# Substitutions in a minibinder against ZapA

The target is cell division protein ZapA from Piscirickettsiaceae.

Target sequence: MSQKTLDIILNNHTFRVPVAPEDEARLIEAATLVDRKLQEAPGRTGELRALTVALNLAYDLLLVKERSRATTRQVDKTLEQVMQQLSMSLDVPDTPERRSDSA

Starting binder sequence: SDRRVRRRFRRILRDIREFRDEVYEILRLRDEAEDIADQIQIQRKVARLQRRLGRIKGQVSSALSQIKNPGVRAVLSSLLDQLFGQFEQALQ

Predicted complex (target, then binder):
Amino acid sequence: MSQKTLDIILNNHTFRVPVAPEDEARLIEAATLVDRKLQEAPGRTGELRALTVALNLAYDLLLVKERSRATTRQVDKTLEQVMQQLSMSLDVPDTPERRSDSA
Amino acid sequence: SDRRVRRRFRRILRDIREFRDEVYEILRLRDEAEDIADQIQIQRKVARLQRRLGRIKGQVSSALSQIKNPGVRAVLSSLLDQLFGQFEQALQ
């Protein structure tokens, strides 16, 4: 199926986004979230209101990215533990020489 | 039979490492994404990776059932469940 253009209306502006039908729901959900944040923004109008919402969403995004980075460090550690357990219990080779990092 | 189980886990580890590399690529792409079109393409890759994780989980479950020692099976199952949860968290 070819991509289609979805018209998203936010604060009387139309955004035209090429998106496959299976991706439409997430984009609509994102637009709904932005609309809700705009409705909740106190005491501001126009551009300042939009920038405030954008700033808050950007801050939340940075927190999510830091959690993702912390998770990758956990992934590496847990995978090393899996490899070590397989080597010790089942003699599964293919363990890299990693002693310099884990000492 | 022990040799077969070792070969099976060797292949699974290779698949898991390749999967991990793809997860790290997703995180890099998210940092570099410039517009919604980029985000949509990244999310398609995420969806494919989530399906691949499901297949890896099935292969692991099957391979774990071939481990005779219940203590070894329990420890590996716990570590692998933890690893899979971490992959799922990273892909959110």
């Amino acid at each position: 199926m070819s991509q289609k253009t979805l018209d998203i209306i936010l604060n009387n502006h139309t955004f035209r986004v090429p998106v496959a039908p299976e991706d439409e729901a997430r984009l609509i959900e994102a637009a709904t979230l932005v609309d809700r944040k705009l409705q909740e923004a106190p005491g501001r109008t126009g551009e300042l209101r939009a920038l405030t919402v954008a700033l808050n969403l950007a801050y939340d995004l940075l927190l999510v990215k830091e959690r993702s980075r912390a998770t990758t460090r956990q992934v590496d550690k847990t995978l090393e533990q899996v490899m070590q357990q397989l080597s010790m219990s089942l003699d599964v080779p293919d363990t890299p020489e990693r002693r310099s990092d884990s000492a | 039979s022990d040799r077969r189980v070792r070969r099976r886990f060797r292949r699974i580890l290779r698949d898991i490492r390749e999967f991990r590399d793809e997860v790290y690529e997703i995180l890099r792409l998210r940092d570099e994404a410039e517009d919604i079109a980029d985000q949509i393409q990244i999310q398609r890759k995420v969806a494919r990776l989530q399906r691949r994780l499901g297949r890896i989980k099935g292969q692991v479950s099957s391979a774990l059932s071939q481990i005779k020692n219940p203590g070894v099976r329990a420890v590996l199952s716990s570590l692998l469940d933890q690893l899979f949860g971490q992959f799922e968290q990273a892909l959110q």

All structures and outcomes here are computed predictions, plausible but unconfirmed by measurement.

## The binder's ends along the target helix

Candidate 1 carries p.Gln89Glu. Relative to the starting baseline, it does essentially nothing to predicted binding. In the binder's third helix, glutamine and glutamate both rest against target Thr71, so the similar shape seems to suffice despite the added charge. The substitution is not kept.

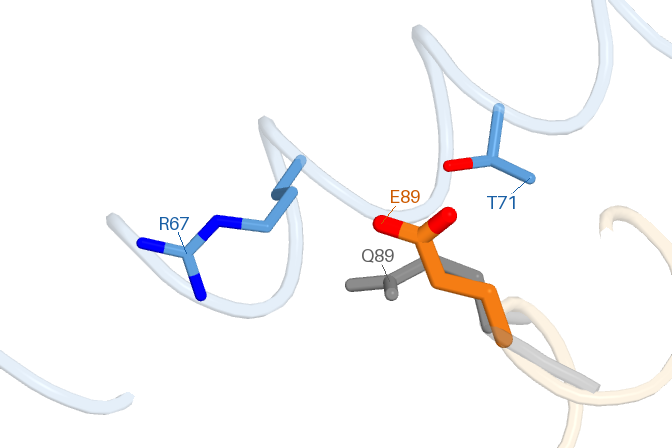
The p.Gln89Glu site with target Arg67 and Thr71, showing the old side chain in gray, the new in orange and target residues in blue. Only one of the repeated predictions is pictured each time, with dashes for its possible hydrogen bonds; the text goes by what most predictions agree on, which may be fewer bonds.

Candidate 2 alters the binder by p.Arg6Asn, p.Phe9Trp and p.Gln89Glu. Its modelled grip stays about as it was. In the first helix, Asn6 gives up arginine's packing against target Leu90 and Asp91, but keeps Val92 and hydrogen-bonds to the Asp91 backbone. The larger Trp9 retains target Leu86 and Leu90 and adds Val92, while Glu89 again meets Thr71. Gains and losses may cancel, and the baseline stands.

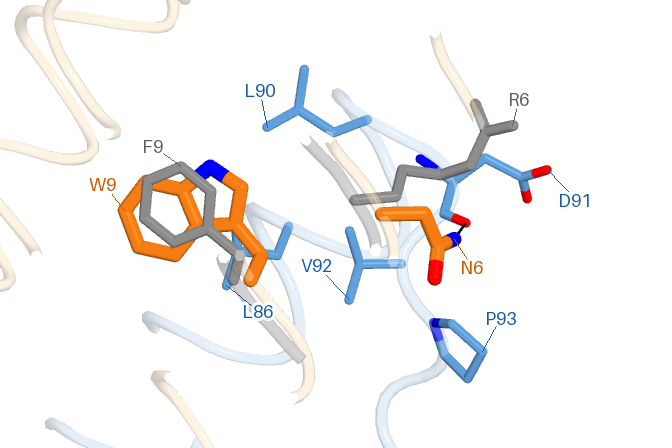
Substitutions p.Arg6Asn and p.Phe9Trp with target Leu86, Leu90, Asp91, Val92 and Pro93.

In candidate 3, p.Ala90Leu, computed affinity improves over the baseline. Near the end of the third helix, alanine only grazes target Ser68 and Thr71, whereas leucine settles against both and reaches Thr72. The longer nonpolar side chain probably fills space that alanine leaves open. Binder Gln86 and Gln89 also gain hydrogen bonds, to the target's Val75 backbone and Thr71 respectively, although binder Asp31 loses its salt bridge to target Arg69 in this model. This candidate becomes the baseline.

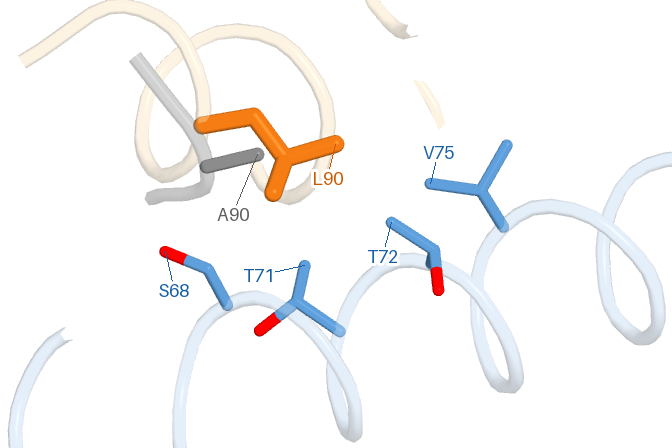
Substitution p.Ala90Leu beside target Ser68, Thr71, Thr72 and Val75.

Candidate 4 combines p.Gln43Tyr, p.Leu76His and p.Leu90Thr, which make the predicted interaction far weaker than the baseline's. Tyr43, in the second helix, lies against target Arg26 as glutamine does. His76, in the third, stays on target Gln85 and Leu86 and adds hydrogen bonds to their backbone, but a polar ring may be costly in a leucine's place. The shorter Thr90 only skims the target patch from Ser68 to Val75. Either lost leucine could explain the drop, and nothing is kept.

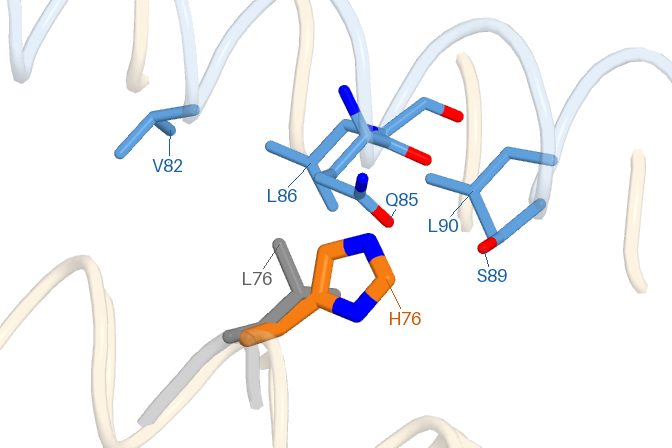
Substitution p.Leu76His among target Val82, Gln85, Leu86, Ser89 and Leu90.

## The target strand, the Asp23 patch and the central helix contacts

For candidate 5, with p.Arg8Met, p.Ile40Phe and p.Ala47Arg, the predicted binding verdict is favorable. On the second helix, the baseline's Ile40 touches only target Asp23, while the broad ring of Phe40 also covers Val17 and Val19 on the target strand. Arg47 reaches where alanine cannot, lying against target Glu22 and forming a salt bridge with Asp23. Binder position 8 has no lasting contact either way, and binder Gln43 leaves target Arg26. Nonpolar burial and charge pairing may both help, but their shares cannot be separated. All three substitutions enter the baseline.

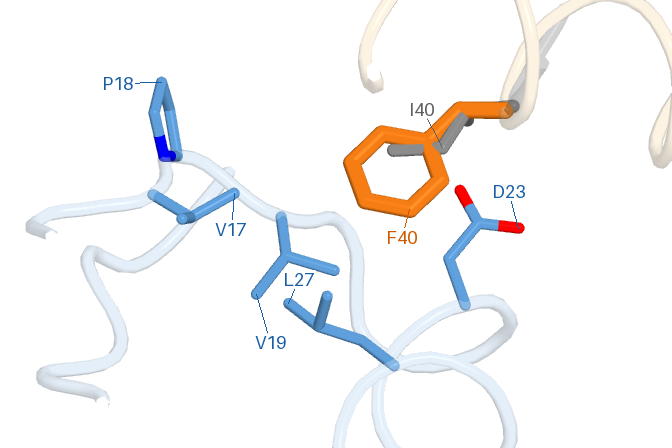
Substitution p.Ile40Phe with target Val17, Pro18, Val19, Asp23 and Leu27.

Introduced together in candidate 6, p.Asp31Glu, p.Phe40Tyr and p.Leu79Arg compromise the expected affinity. The baseline's Asp31, in the first helix, forms salt bridges with target Lys65 and Arg69, whereas Glu31 merely leans on Lys65. Tyr40 loses both strand valines, perhaps because its hydroxyl suits them poorly, and binder Arg44 loses its bridge to target Asp23. In the third helix, Arg79 hydrogen-bonds to target Gln81 but gives up nonpolar Val82. The baseline is unchanged.

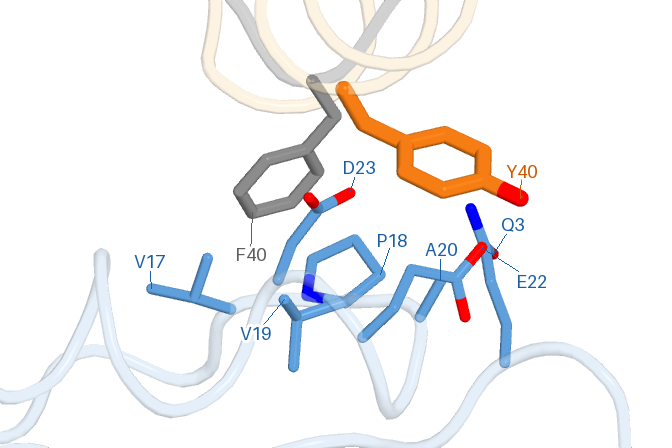
Substitution p.Phe40Tyr near target Val17, Val19, Ala20, Glu22 and Asp23.

What candidate 7, with p.Arg20His, p.Arg47Leu and p.Leu79Ala, does to predicted binding is reduce it. In the first helix, His20 replaces a salt bridge to target Asp76 with a hydrogen bond and no longer reaches Val75. Leu47 loses touch with the target's acidic Glu22 and Asp23, and the small Ala79 hardly meets target Val82. Charge pairing and packing thin out together, so no one substitution takes the blame, and none is kept.

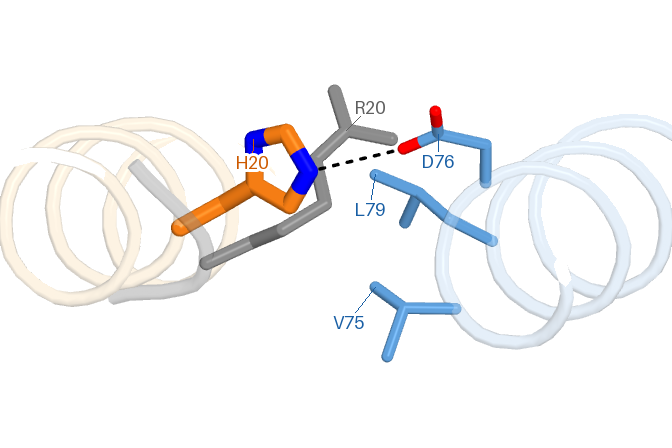
Substitution p.Arg20His with target Val75, Asp76 and Leu79.

Candidate 8 alters the binder by p.Tyr24Ile, p.Phe40Arg and p.Leu76Thr. Its modelled grip is greatly loosened. Tyr24, in the first helix, hydrogen-bonds to target Asp76 and the Thr72 backbone; isoleucine, shorter and without a hydroxyl, makes no stable contact. Arg40 sits on target Ala20 and Asp23, away from the valines. Thr76 hydrogen-bonds to target Gln85 but loses leucine's packing on Gln85 and Leu86. Losses on every binder helix may account for the size of the drop, and the baseline stays.

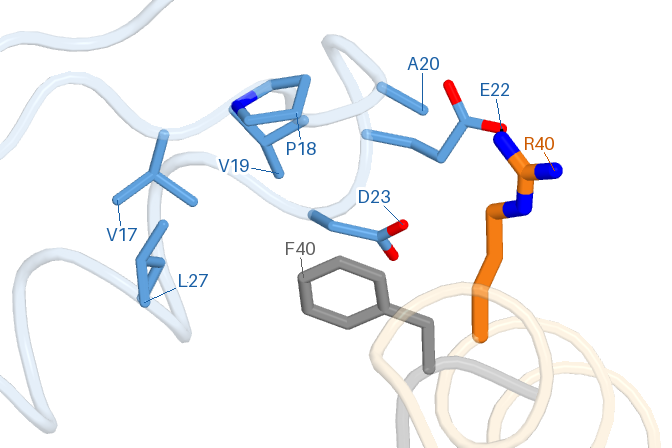
Substitution p.Phe40Arg near target Val17, Val19, Ala20, Glu22 and Asp23.

## The target's trailing loop and the binder's arginines

In candidate 9, with p.Arg6Gln, p.Arg17Lys and p.Ser61Ala, computed affinity is on par with the baseline. Gln6 keeps target Val92 and exchanges packing on Leu90 and Asp91 for a hydrogen bond to the Leu90 backbone. Binder position 17 only brushes the target with either side chain, and position 61 has no steady contact. These sites appear tolerant of such changes, which are not carried forward.

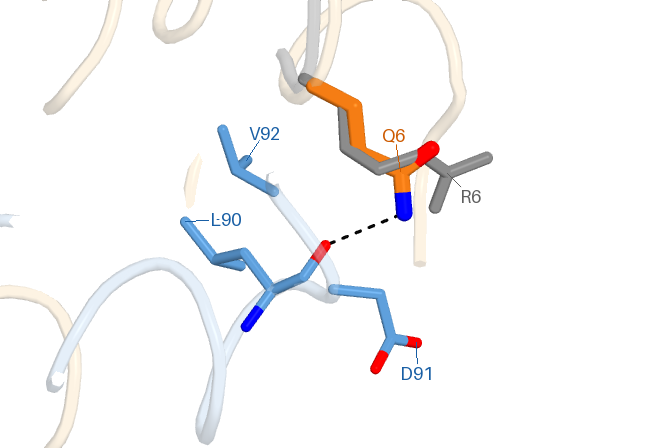
Substitution p.Arg6Gln beside target Leu90, Asp91 and Val92.

Candidate 10 combines p.Arg47Gly, p.Ile67Val and p.Phe87Asn, which make the predicted interaction weaker. Glycine removes the side chain that meets target Glu22 and Asp23, and generally favors helices less. Val67, in a binder loop, largely withdraws from target Leu90, as Asn87 in the third helix does from target Val75. Each replacement is smaller, so lost reach is a plausible shared cause. The baseline is retained.

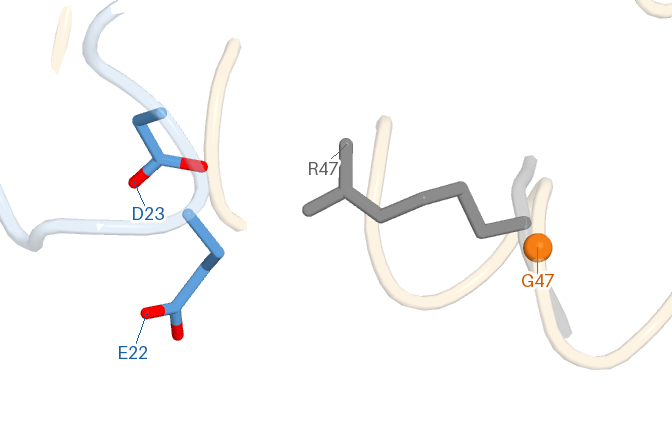
Substitution p.Arg47Gly with target Glu22 and Asp23.

For candidate 11, with p.Arg6Glu, p.Arg44Val and p.Phe87Ala, the modelled binding verdict is unfavorable. Glu6 holds only target Leu90, possibly repelled by neighboring Asp91. Val44 cannot form arginine's salt bridge from the second helix to target Asp23, and Ala87 scarcely reaches target Val75. As in the previous candidate, binder Gln86 loses its hydrogen bond to that valine's backbone. The set is dropped.

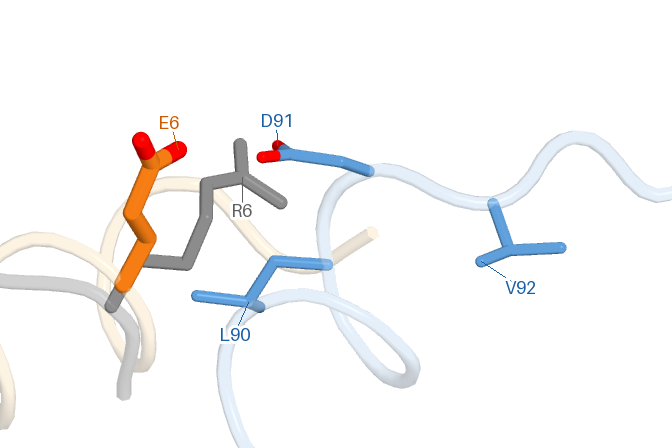
Substitution p.Arg6Glu beside target Leu90, Asp91 and Val92.

## The strand valines and the target helix around Val75

Introduced in candidate 12, p.Phe40His, p.Arg47Lys and p.Leu79Gln give a lower predicted affinity. The smaller, more polar His40 keeps only target Val19. Lys47 preserves the positive charge yet loses the salt bridge to target Asp23, suggesting that arginine's reach and geometry matter. Gln79 makes only glancing contact where leucine sits against target Gln81 and Val82. None is carried forward.

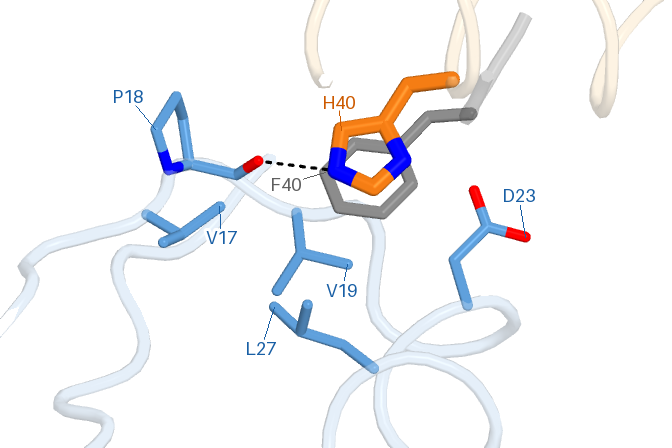
Substitution p.Phe40His with target Val17, Pro18, Val19, Asp23 and Leu27.

Candidate 13 carries p.Tyr24Ser, p.Asp31Glu and p.Phe40Tyr, and their effect on predicted binding is to reduce it. Ser24 has a hydroxyl but is apparently too short to bring it to target Thr72 or Asp76. Glu31 this time keeps the salt bridges to target Lys65 and Arg69, so their earlier loss is not inevitable with glutamate. Tyr40 again leaves the strand valines, and binder Arg44 again parts from target Asp23. The baseline holds.

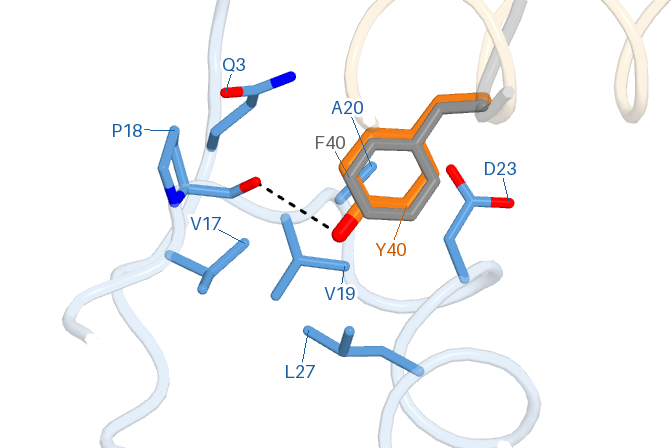
Substitution p.Phe40Tyr near target Val17, Val19, Ala20, Asp23 and Leu27.

Candidate 14 alters the binder by p.Gln86Ala alone. Its modelled grip is kept about as it was. Gln86 lies against target Gln74 and Val75 and hydrogen-bonds to Thr78 and the Val75 backbone, while alanine makes only faint contact. The lost contacts do not explain the neutral result, though exposed hydrogen bonds often gain little over bonds to water. The baseline keeps glutamine.

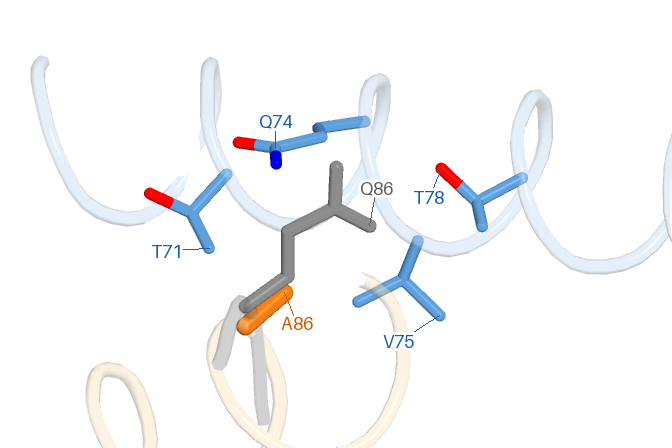
Substitution p.Gln86Ala with target Thr71, Gln74, Val75 and Thr78.

Candidate 15 combines p.Phe40Tyr, p.Gln82Met and p.Leu90Tyr, which make the predicted interaction much weaker. Tyr40 once more loses the valines, and the bridge from binder Arg44 to target Asp23 goes too. Met82 touches target Thr78 just as glutamine does. Tyr90 gains hydrogen bonds with target Ser68 and Thr72 and reaches Val75, but binder Gln86 and Gln89 lose theirs to the Val75 backbone and Thr71. The bulky ring may disturb its neighbors, although its effect is not isolated. Nothing is kept.

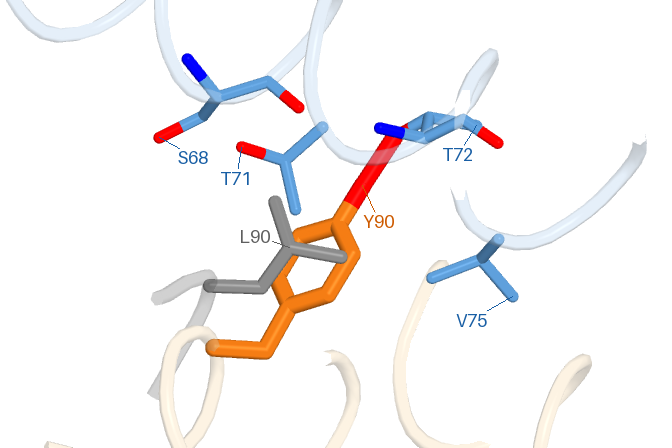
Substitution p.Leu90Tyr beside target Ser68, Thr71, Thr72 and Val75.

In candidate 16, p.Phe87His, computed affinity is level with the baseline. Histidine rests on target Val75 as phenylalanine does, although binder Ile16 slips off target Leu79 and binder Gln86 loses its backbone hydrogen bond. Even a polar ring seems able to maintain the contact that asparagine and alanine largely lose. The baseline keeps phenylalanine.

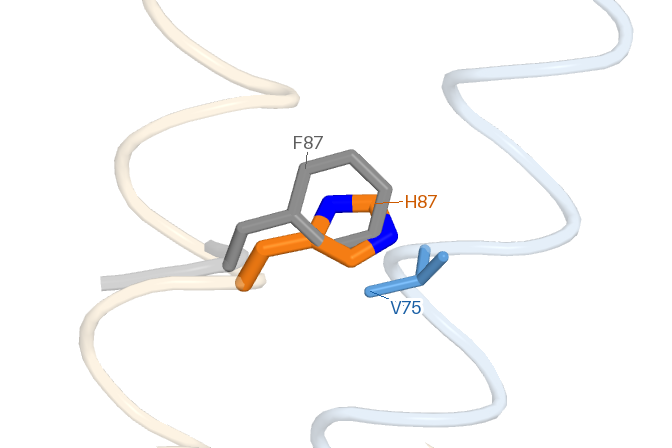
Substitution p.Phe87His with target Val75.

## What ZapA wants from a binder

The best design overall is candidate 5, which carries p.Arg8Met, p.Ile40Phe, p.Ala47Arg and the inherited p.Ala90Leu. It is predicted to bind far better than the starting design.

Final binder sequence: SDRRVRRMFRRILRDIREFRDEVYEILRLRDEAEDIADQFQIQRKVRRLQRRLGRIKGQVSSALSQIKNPGVRAVLSSLLDQLFGQFEQLLQ

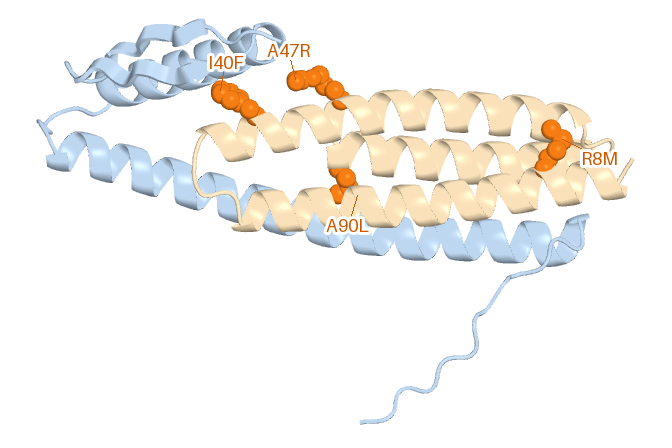
The whole final complex, with the target in pale blue, the binder in pale orange and side chains that differ from the start as orange spheres.

Along the long target helix, the predictions favor leucine at binder positions 76, 79 and 90, facing target Leu86, Val82 and the Ser68 to Thr72 patch respectively. Only the gain from binder Leu90 is shown by a lone substitution. At the target's strand and adjoining acidic patch, they favor a nonpolar ring, binder Phe40, with arginines at positions 44 and 47. Binder Arg20 and Tyr24 appear to supply the charge and long-reaching hydroxyl that suit target Asp76. These other preferences are inferred from combined substitutions.

The models tolerate asparagine or glutamine at binder position 6, alanine at 86, histidine at 87 and glutamate at 89. They disfavor combinations that put polar groups at 40, 76, 79 or 90, shorten the side chains that reach the target's acidic residues, or remove the ring at 87. Above all, they argue against giving up nonpolar packing for extra hydrogen bonds.